# Reshaping a nanobody interface against a PTS IIA subunit

The starting design was a nanobody (VHH) set against a largely helical face of its target, the PTS system lactose/cellobiose-specific IIA subunit. All structures and binding effects described here were computed, not measured.

Target sequence: MNGLEEVCFSIISTVGAARSCFVEAIDAILEKNEEKCKNLMKDGDEMMLEGHRAHAQLIAQEACGNNVQCTLLLLHAEDQLMSCETIKIIAEKFIYMYHLNNN

Starting nanobody: QVQLQESGGGLVQPGGSLTLSCAASGYTFKDNTMGWFRQAPGKENEGVAAISYDGNITTYADSVKGRFTISRDNAKDTVYLRMNSLKPEDTAIYYCASLVIILRYSRIEIYWGQGTQVTVSS

Structure prediction before any mutation:
């Protein structure tokens, strides 16, 4: 296992962990635990950054003329990035609603 | 605002060497992949070299492998392109580029510098 597969697994792993952090942050803010929510959002962002850094390797490779094969594993890595973004946005909306309701 | 400013271009003889620099500001330079692109007259823009955020992974176009070296100094928010054994075919405008992670929107955007001319000629 080399190159593309390793990068794709890195994306899936880090972004999956980030997604779990954002889900747990929603749970935390629903329990009114602001500190836990804040820490989980931060942890999620750090893992999401790692996933994007791995993704940037593939973009840079293509930009320099070294084609990246479009495989099912790569498509899965891409859909995990989008799923994580969606969950993060939802978590941010829950946090926003919490602050509106708990003045 | 992402700002990228290249320097170090000029006229050099075939076989000569030149080092380009790109100073970055207005964002978190150390989080992001950096690259160099070039465009010769009448030609398409092409990626020349790229370097990961931490400097550990580099990628080069086949046409420059073994002759060009990309590096970065995250303390100075600067990326470099050392060009050795220059050929007339390397004549182009060289652009610094940053693949900026927009974490809030989970995407990567590419930002460009203004370009610096490199001319390899007798």
């Amino acid at each position: 296992m080399n190159g593309l597969e390793e990068v794709c697994f890195s994306i899936i792993s880090t972004v999956g962990a980030a997604r779990s952090c954002f889900v747990e942050a929603i749970d935390a803010i629903l329990e009114k635990n602001e500190e836990k929510c804040k820490n989980l959002m931060k942890d999620g962002d750090e893992m999401m950054l790692e996933g994007h850094r791995a993704h940037a390797q593939l973009i840079a490779q293509e930009a320099c003329g070294n084609n990246v094969q479009c495989t099912l594993l790569l498509l899965h890595a891409e859909d995990q990035l989008m799923s994580c973004e969606t969950i993060k946005i939802i978590a941010e909306k829950f946090i926003y609603m919490y602050h509106l309701n708990n003045n | 605002q992402v700002q990228l400013q290249e320097s170090g271009g000029g006229l050099v003889q075939p076989g000569g060497s030149l080092t380009l620099s790109c100073a970055a500001s207005g964002y978190t330079f150390k989080d992001n992949t950096m690259g160099w692109f070039r465009q010769a007259p009448g030609k398409e823009n092409e990626g020349v070299a790229a370097i990961s955020y931490d400097g550990n992974i580099t990628t080069y176009a086949d046409s420059v492998k073994g002759r060009f070296t990309i590096s970065r100094d995250n303390a100075k928010d600067t990326v470099y392109l050392r060009m050795n054994s220059l050929k007339p075919e390397d004549t182009a405008i060289y652009y610094c580029a940053s693949l900026v992670i927009i974490l809030r929107y989970s995407r990567i955007e590419i930002y460009w510098g203004q370009g610096t001319q490199v001319t390899v000629s007798s």

Numbering runs sequentially along each chain, not by an antibody scheme. The nanobody's CDR1 and CDR2 met target Arg53, Gln57 and Cys64, while its framework touched target Ala63 and Asn66. CDR3 lay along the target from Met48 to Ile59 and reached across to Glu85 and Glu92.

Each candidate carried several swaps in the nanobody and was compared with the parent, the best design up to that point.

## 1. p.Lys30Ser + p.Tyr53Phe + p.Ile108Glu

Lys30 in CDR1 grazed target Arg53, Tyr53 in CDR2 rested against it, and Ile108 in CDR3 touched target Ala56 and Ile59. Of parent and candidate, the better predicted binder was the candidate, which became the parent.

Ser30 and Phe53 behaved like their predecessors. Glu108 hydrogen-bonded to target His52 and His55, while binder Leu99 picked up target Ala56. A carboxylate suits histidine neighbors and may explain the gain, though it was not tested alone.

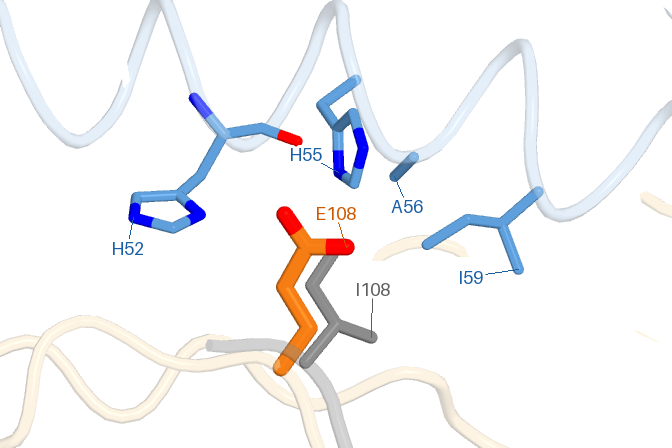
The p.Ile108Glu swap, with the old side chain gray, the new one orange, and target His52, His55, Ala56 and Ile59 blue. Throughout, dashed lines are the polar contacts of just the one model drawn; some don't hold up in repeat predictions, and the text doesn't count them.

## 2. p.Asp31Ser + p.Ala50Val + p.Ile57Tyr + p.Leu103Asn

Asp31 in CDR1 formed a salt bridge with target Arg53. In CDR2, Ala50 skimmed target Ala60 and Cys64, and Ile57 met target Gln57. Leu103 in CDR3 covered target Met48 and Leu49. In simulations, the candidate bound far less favorably than the parent.

No reliable pose emerged, so contacts could not explain the loss.

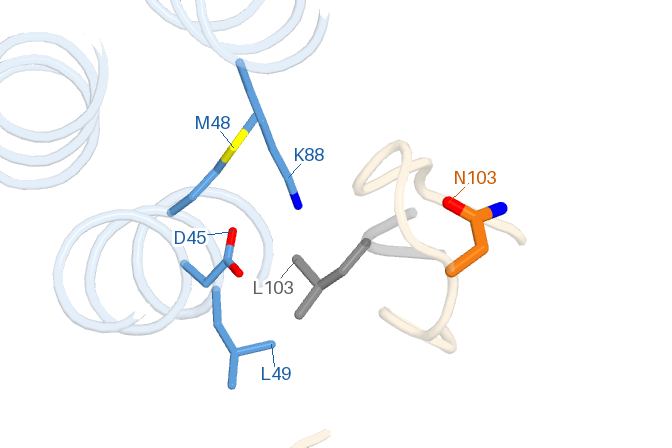
The p.Leu103Asn swap with target Asp45, Met48, Leu49 and Lys88.

## 3. p.Asp31Val + p.Phe53Asp + p.Leu103Asp

Asp31 and Phe53 both engaged target Arg53, while Leu103 touched target Met48 and Leu49 and made a backbone hydrogen bond with Lys88. The model indicated impaired binding.

Asp53 took over the salt bridge from position 31, but Asp103 found no steady partner, and binder Ile101 lost target Leu49 and Arg53. A charge probably suited the nonpolar patch less well than leucine had.

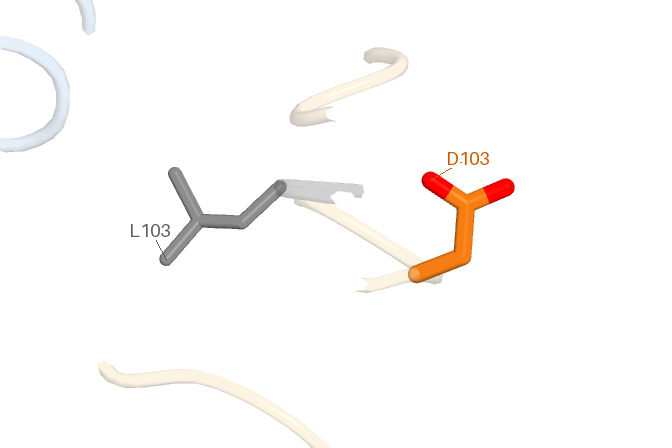
The p.Leu103Asp swap, with the parent overlaid on the new pose and no target residue near enough to draw.

## 4. p.Ile101Arg + p.Leu103Tyr

In CDR3, Ile101 lay against target Leu49, His52 and Arg53, and Leu103 against target Met48 and Leu49. Of the two designs, the candidate was predicted to bind better, and both swaps were carried forward.

Arg101 touched target His52 and Leu81 and formed a salt bridge with Glu85. Tyr103 nestled among target Met48, Glu85, Lys88 and Ile89 and hydrogen-bonded to Glu92. Both longer side chains combined packing with a polar bond to an acid, a plausible shared source of the gain.

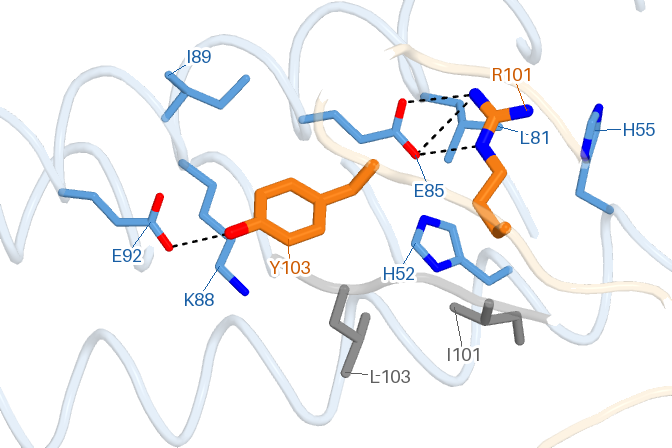
The p.Leu103Tyr + p.Ile101Arg swaps, parent overlaid on the new pose, with target His52, Leu81, Glu85, Lys88, Ile89 and Glu92.

## 5. p.Phe53Trp + p.Tyr103Gly + p.Glu108Tyr

Phe53 leaned on target Arg53, Tyr103 spanned target Met48 and Glu92, and Glu108 hydrogen-bonded to target His55. The simulated complex was much less favorable than the parent's.

Trp53 still met target Arg53 and Tyr108 bonded to target His52, but Gly103 made no lasting contact. Removing the well-packed ring was a likely cost.

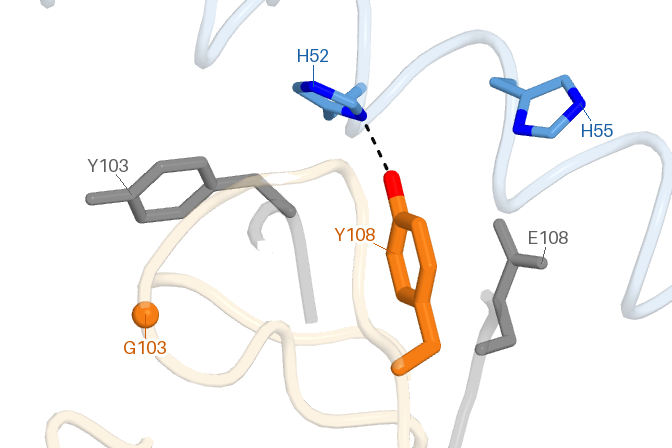
The p.Tyr103Gly + p.Glu108Tyr swaps, parent overlaid on the new pose, with target His52 and His55.

## 6. p.Phe53Trp + p.Ile57Ser + p.Thr59Ser + p.Glu108Leu

In CDR2, Phe53, Ile57 and Thr59 together covered target Arg53, Gln57, Gln61 and Cys64. Glu108 contacted target His55 and Ile59. Modelling returned severely impaired binding.

The serines loosened contact with target Gln57 and lost Gln61. Leu108 still touched target Ile59 but could not hydrogen-bond to His55. Thinner packing and the missing carboxylate may both have mattered.

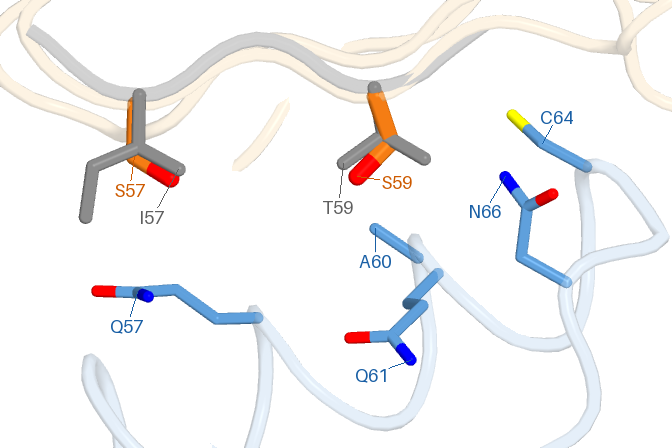
The p.Thr59Ser + p.Ile57Ser swaps with target Gln57, Ala60, Gln61, Cys64 and Asn66.

## 7. p.Phe53Asp + p.Ser106Lys

Phe53 rested on target Arg53, while Ser106 in CDR3 touched target Met82 and hydrogen-bonded to Glu85. The better predicted binder was the parent, by a wide margin.

Each swap put a charge near an opposite one on the target, yet the candidate could not be placed with confidence. The cause remained unclear.

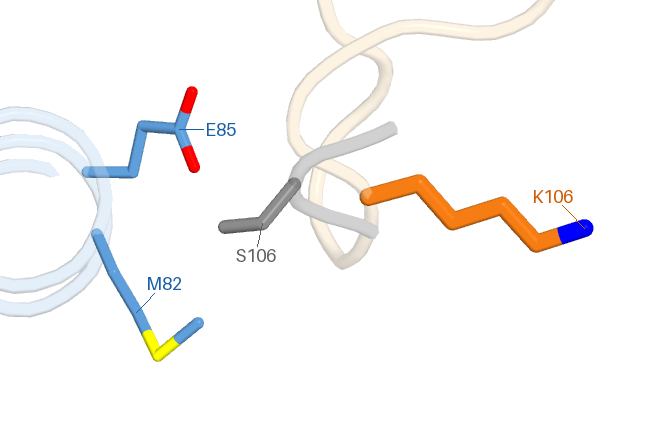
The p.Ser106Lys swap with target Met82 and Glu85.

## 8. p.Phe53Asp + p.Thr59Leu + p.Ser106Val

Phe53 met target Arg53, Thr59 target Gln61 and Cys64, and Ser106 target Met82 and Glu85. In simulations, this candidate bound far less favorably than the parent.

The nanobody adopted a different pose, with Leu59 against target Leu49 and Glu50 and neither Asp53 nor Val106 steadily engaged. The shift suggested that the original arrangement accommodated this combination poorly.

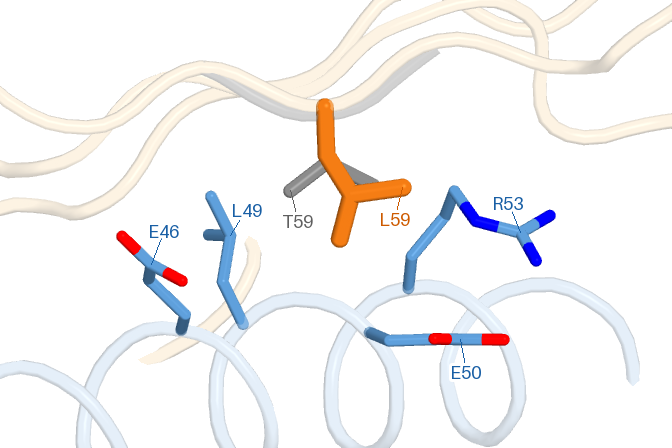
The p.Thr59Leu swap, parent overlaid on the new pose, with target Glu46, Leu49, Glu50 and Arg53.

## 9. p.Phe53Tyr + p.Arg101Val + p.Arg104Gly + p.Ser106Pro

Phe53 touched target Arg53. In CDR3, Arg101 and Ser106 bonded to target Glu85, and Arg104 paired with target Glu92. The computed result was impaired binding.

Both arginine salt bridges disappeared, and Pro106 touched target Glu85 without a hydrogen bond. Binder Tyr103 also lost much of its packing, suggesting that it depended on its loop neighbors.

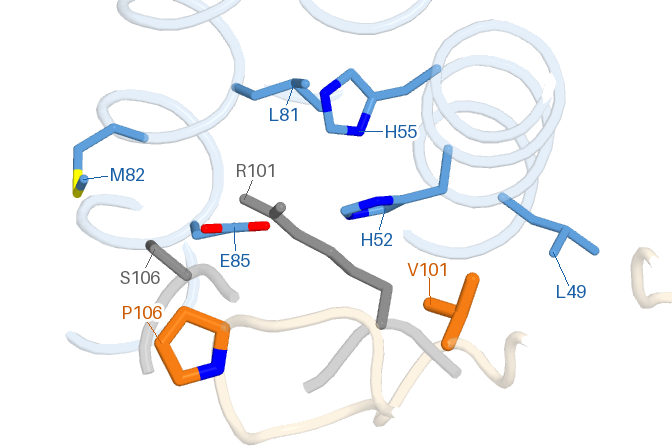
The p.Arg101Val + p.Ser106Pro swaps with target His52, Leu81, Met82 and Glu85.

## 10. p.Asp31Thr + p.Ile57His + p.Tyr103Ser

Asp31 paired with target Arg53, Ile57 met target Gln57, and Tyr103 sat among target Met48, Glu85, Lys88 and Ile89. Of the two, the parent was expected to bind far better.

His57 preserved its predecessor's contact, but Thr31 lost the salt bridge and Ser103 had no stable partner. Serine's hydroxyl apparently could not stand in for tyrosine's without the ring's reach and surface.

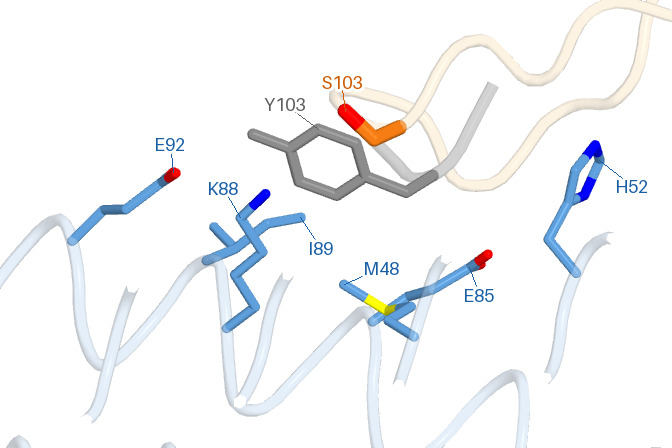
The p.Tyr103Ser swap with target Met48, Glu85, Lys88, Ile89 and Glu92.

## 11. p.Thr33Ser + p.Phe53Tyr + p.Ile57Phe + p.Tyr105Thr

Thr33 in CDR1 brushed target Ala56 and Ala60, Phe53 met target Arg53, and Ile57 met target Gln57. Tyr105 in CDR3 had no steady contact. Simulated binding was less favorable than the parent's.

Phe57 added target Gln61 and other contacts appeared, but binder Arg101 lost target Leu81, and Tyr103 lost target Met48 and Glu85. The CDR3 losses may have outweighed the gains.

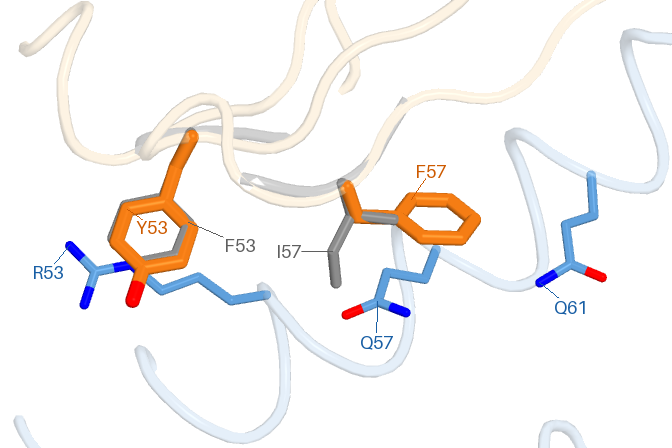
The p.Ile57Phe + p.Phe53Tyr swaps with target Arg53, Gln57 and Gln61.

## 12. p.Asp31Val + p.Leu99Val

Asp31 contacted target Leu49 and Arg53, and Leu99 in CDR3 lay against target Ala56 and Ile59. The model reported greatly impaired binding.

Val31 only grazed target Arg53, and Val99 made no persistent contact. Valine was probably too short to fill the nonpolar site at position 99, although the swap at 31 may have contributed.

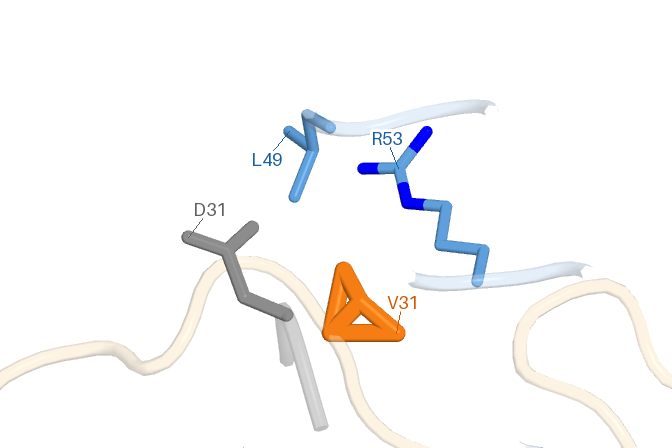
The p.Asp31Val swap with target Leu49 and Arg53.

## 13. p.Ile57Asp + p.Leu99Phe + p.Tyr105Glu + p.Ser106Phe

Ile57 touched target Gln57, Leu99 target Ala56 and Ile59, and Ser106 target Met82 and Glu85. Tyr105 lacked a regular partner. The better predicted binder was the candidate, which became the parent with all four swaps.

Phe99 covered target Ile59, Ala60 and Ala63, and Phe106 spread over target Met82, Glu85, Thr86 and Ile89. Asp57 made only slight contact and Glu105 none that lasted, so burial of helical surface by the two rings was the likeliest explanation.

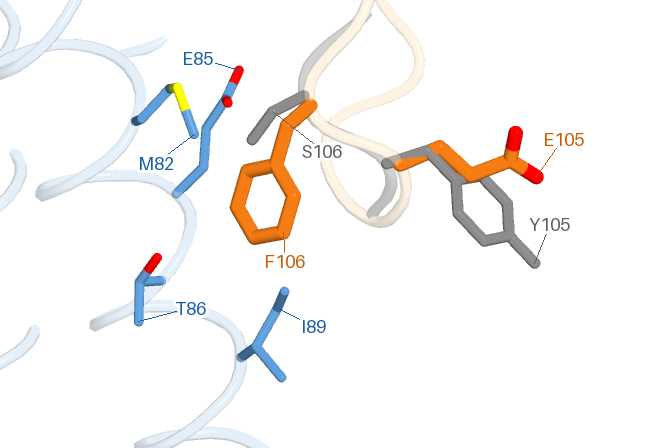
The p.Ser106Phe + p.Tyr105Glu swaps with target Met82, Glu85, Thr86 and Ile89.

## 14. p.Phe53Tyr + p.Tyr103Arg

Phe53 leaned on target Arg53, while Tyr103 occupied the site by target Lys88 and hydrogen-bonded to Glu92. In simulations, the candidate bound much less favorably than the parent.

Tyr53 kept the existing contact. Arg103 touched target Met48 and bonded to His52, but gave up Glu85, Ile89 and Glu92 and sat near the positive Lys88. Lost ring packing and charge repulsion probably acted together.

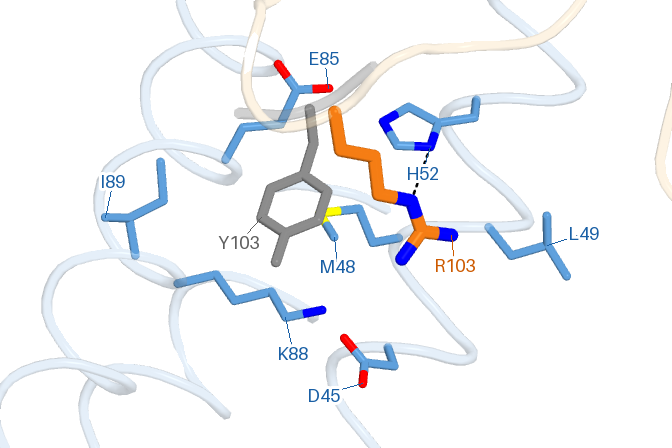
The p.Tyr103Arg swap with target Met48, His52, Glu85, Lys88 and Ile89.

## 15. p.Asp31Val + p.Ala50Val + p.Phe106His + p.Glu108Lys

Asp31 paired with target Arg53, Ala50 skimmed target Ala60 and Cys64, Phe106 covered the patch around target Met82, and Glu108 touched target Ile59. The prediction was for sharply impaired binding.

With no dependable pose, the loss could not be traced to the more polar ring, the reversed charge or either valine.

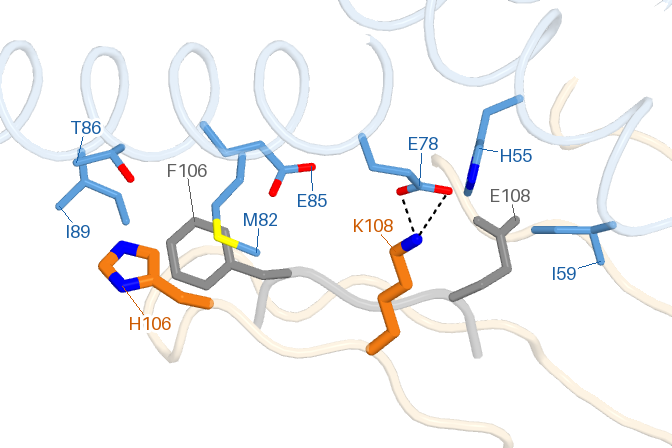
The p.Phe106His + p.Glu108Lys swaps with target His55, Ile59, Met82, Glu85, Thr86 and Ile89.

## 16. p.Phe53Ile + p.Phe99Leu + p.Phe106Leu

The three rings lay, respectively, on target Arg53, around target Ala60 and around target Thr86. Between parent and candidate, the calculations strongly favored the parent.

Leu99 touched target Ala56 and Ile59 but missed Ala60 and Ala63, and Leu106 missed target Thr86. Ile53 added target Leu49, while binder Asp31 lost its salt bridge. Hydrophobicity alone seemed insufficient, with ring size and shape probably counting too.

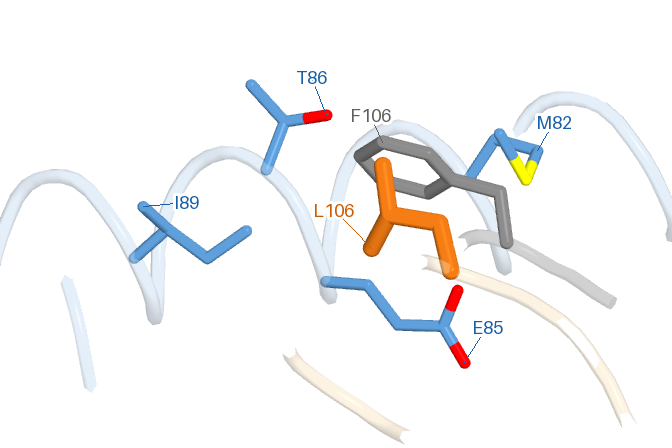
The p.Phe106Leu swap with target Met82, Glu85, Thr86 and Ile89.

## 17. p.Asp31Gly + p.Phe53Tyr + p.Arg104Gln

Asp31 and Phe53 engaged target Arg53. Arg104 touched target Ile89 and paired with Glu92, close to Lys93. In simulations, the candidate bound about as favorably as the parent, which was retained.

Gly31 kept the backbone hydrogen bond to target Arg53, Tyr53 kept the packing, and Gln104 merely brushed target Ile89. Both salt bridges vanished at no evident net cost. Water may have competed for those charges, and removing Arg104 may have eased repulsion from target Lys93.

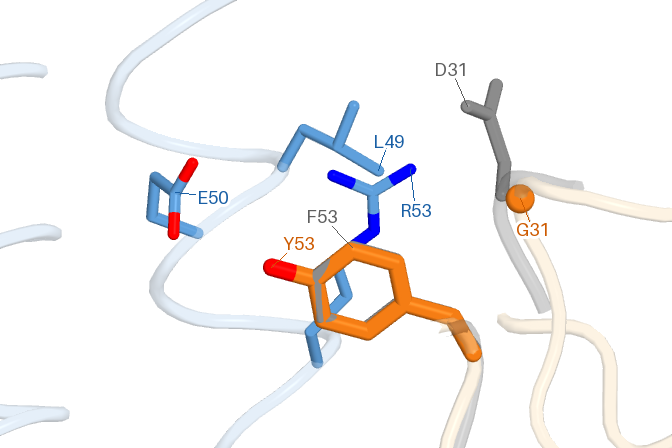
The p.Asp31Gly + p.Phe53Tyr swaps with target Leu49, Glu50 and Arg53.

## 18. p.Asp31Tyr + p.Phe99Val + p.Tyr103Phe

Asp31 paired with target Arg53, Phe99 covered target Ile59, Ala60 and Ala63, and Tyr103 hydrogen-bonded to target Glu92. The model pointed to heavily impaired binding.

Tyr31 lacked the salt bridge, Val99 reached only target Ile59, and Phe103 kept its packing without the hydrogen bond. Binder Phe106 also lost target Thr86. The smaller residue at 99 and the missing hydroxyl at 103 were both plausible causes.

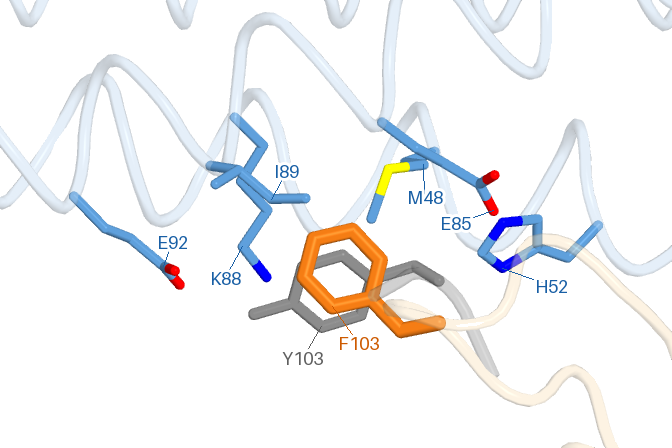
The p.Tyr103Phe swap with target Met48, Glu85, Lys88, Ile89 and Glu92.

## The resulting design and what the target wants

Candidate 13 was the overall best, with a confidently modelled interface and far better predicted binding than the start. It combined the swaps of candidates 1, 4 and 13: p.Lys30Ser + p.Tyr53Phe + p.Ile57Asp + p.Leu99Phe + p.Ile101Arg + p.Leu103Tyr + p.Tyr105Glu + p.Ser106Phe + p.Ile108Glu.

Final nanobody: QVQLQESGGGLVQPGGSLTLSCAASGYTFSDNTMGWFRQAPGKENEGVAAISFDGNDTTYADSVKGRFTISRDNAKDTVYLRMNSLKPEDTAIYYCASFVRIYREFREEIYWGQGTQVTVSS

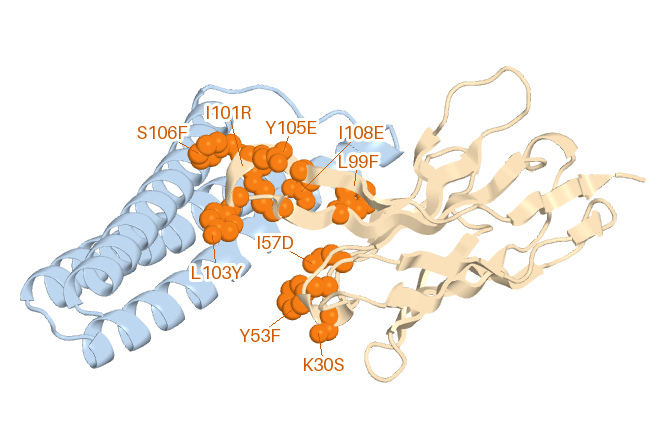
The whole final complex, with the target pale blue, the nanobody pale orange, and side chains that differ from the start as orange spheres.

Because swaps always came in groups, preferences at single positions are inferences. The predictions favored an interface carried by CDR3, with phenylalanine at 99 over target Ile59, Ala60 and Ala63, and another at 106 over target Met82, Thr86 and Ile89. They favored tyrosine at 103, packing between target Met48 and Ile89 while bonding to Glu92, and arginine at 101, reaching target Glu85. Glutamate at 108 also appeared preferable, although its histidine hydrogen bonds were absent from the final model.

Around this core, binder Phe37, Gly47, Thr59 and Tyr60 held the region of target Ala63 to Asn66, and either phenylalanine or tyrosine at 53 seemed to suit target Arg53. The salt bridges from binder positions 31 and 104 looked dispensable in at least one combination.

The predictions disfavored designs with small or charged residues at 103, smaller aliphatic residues in place of the rings at 99 and 106, or aspartate at 53. Overall, they favored broad aromatic packing supported by well-placed polar bonds over charge matching alone.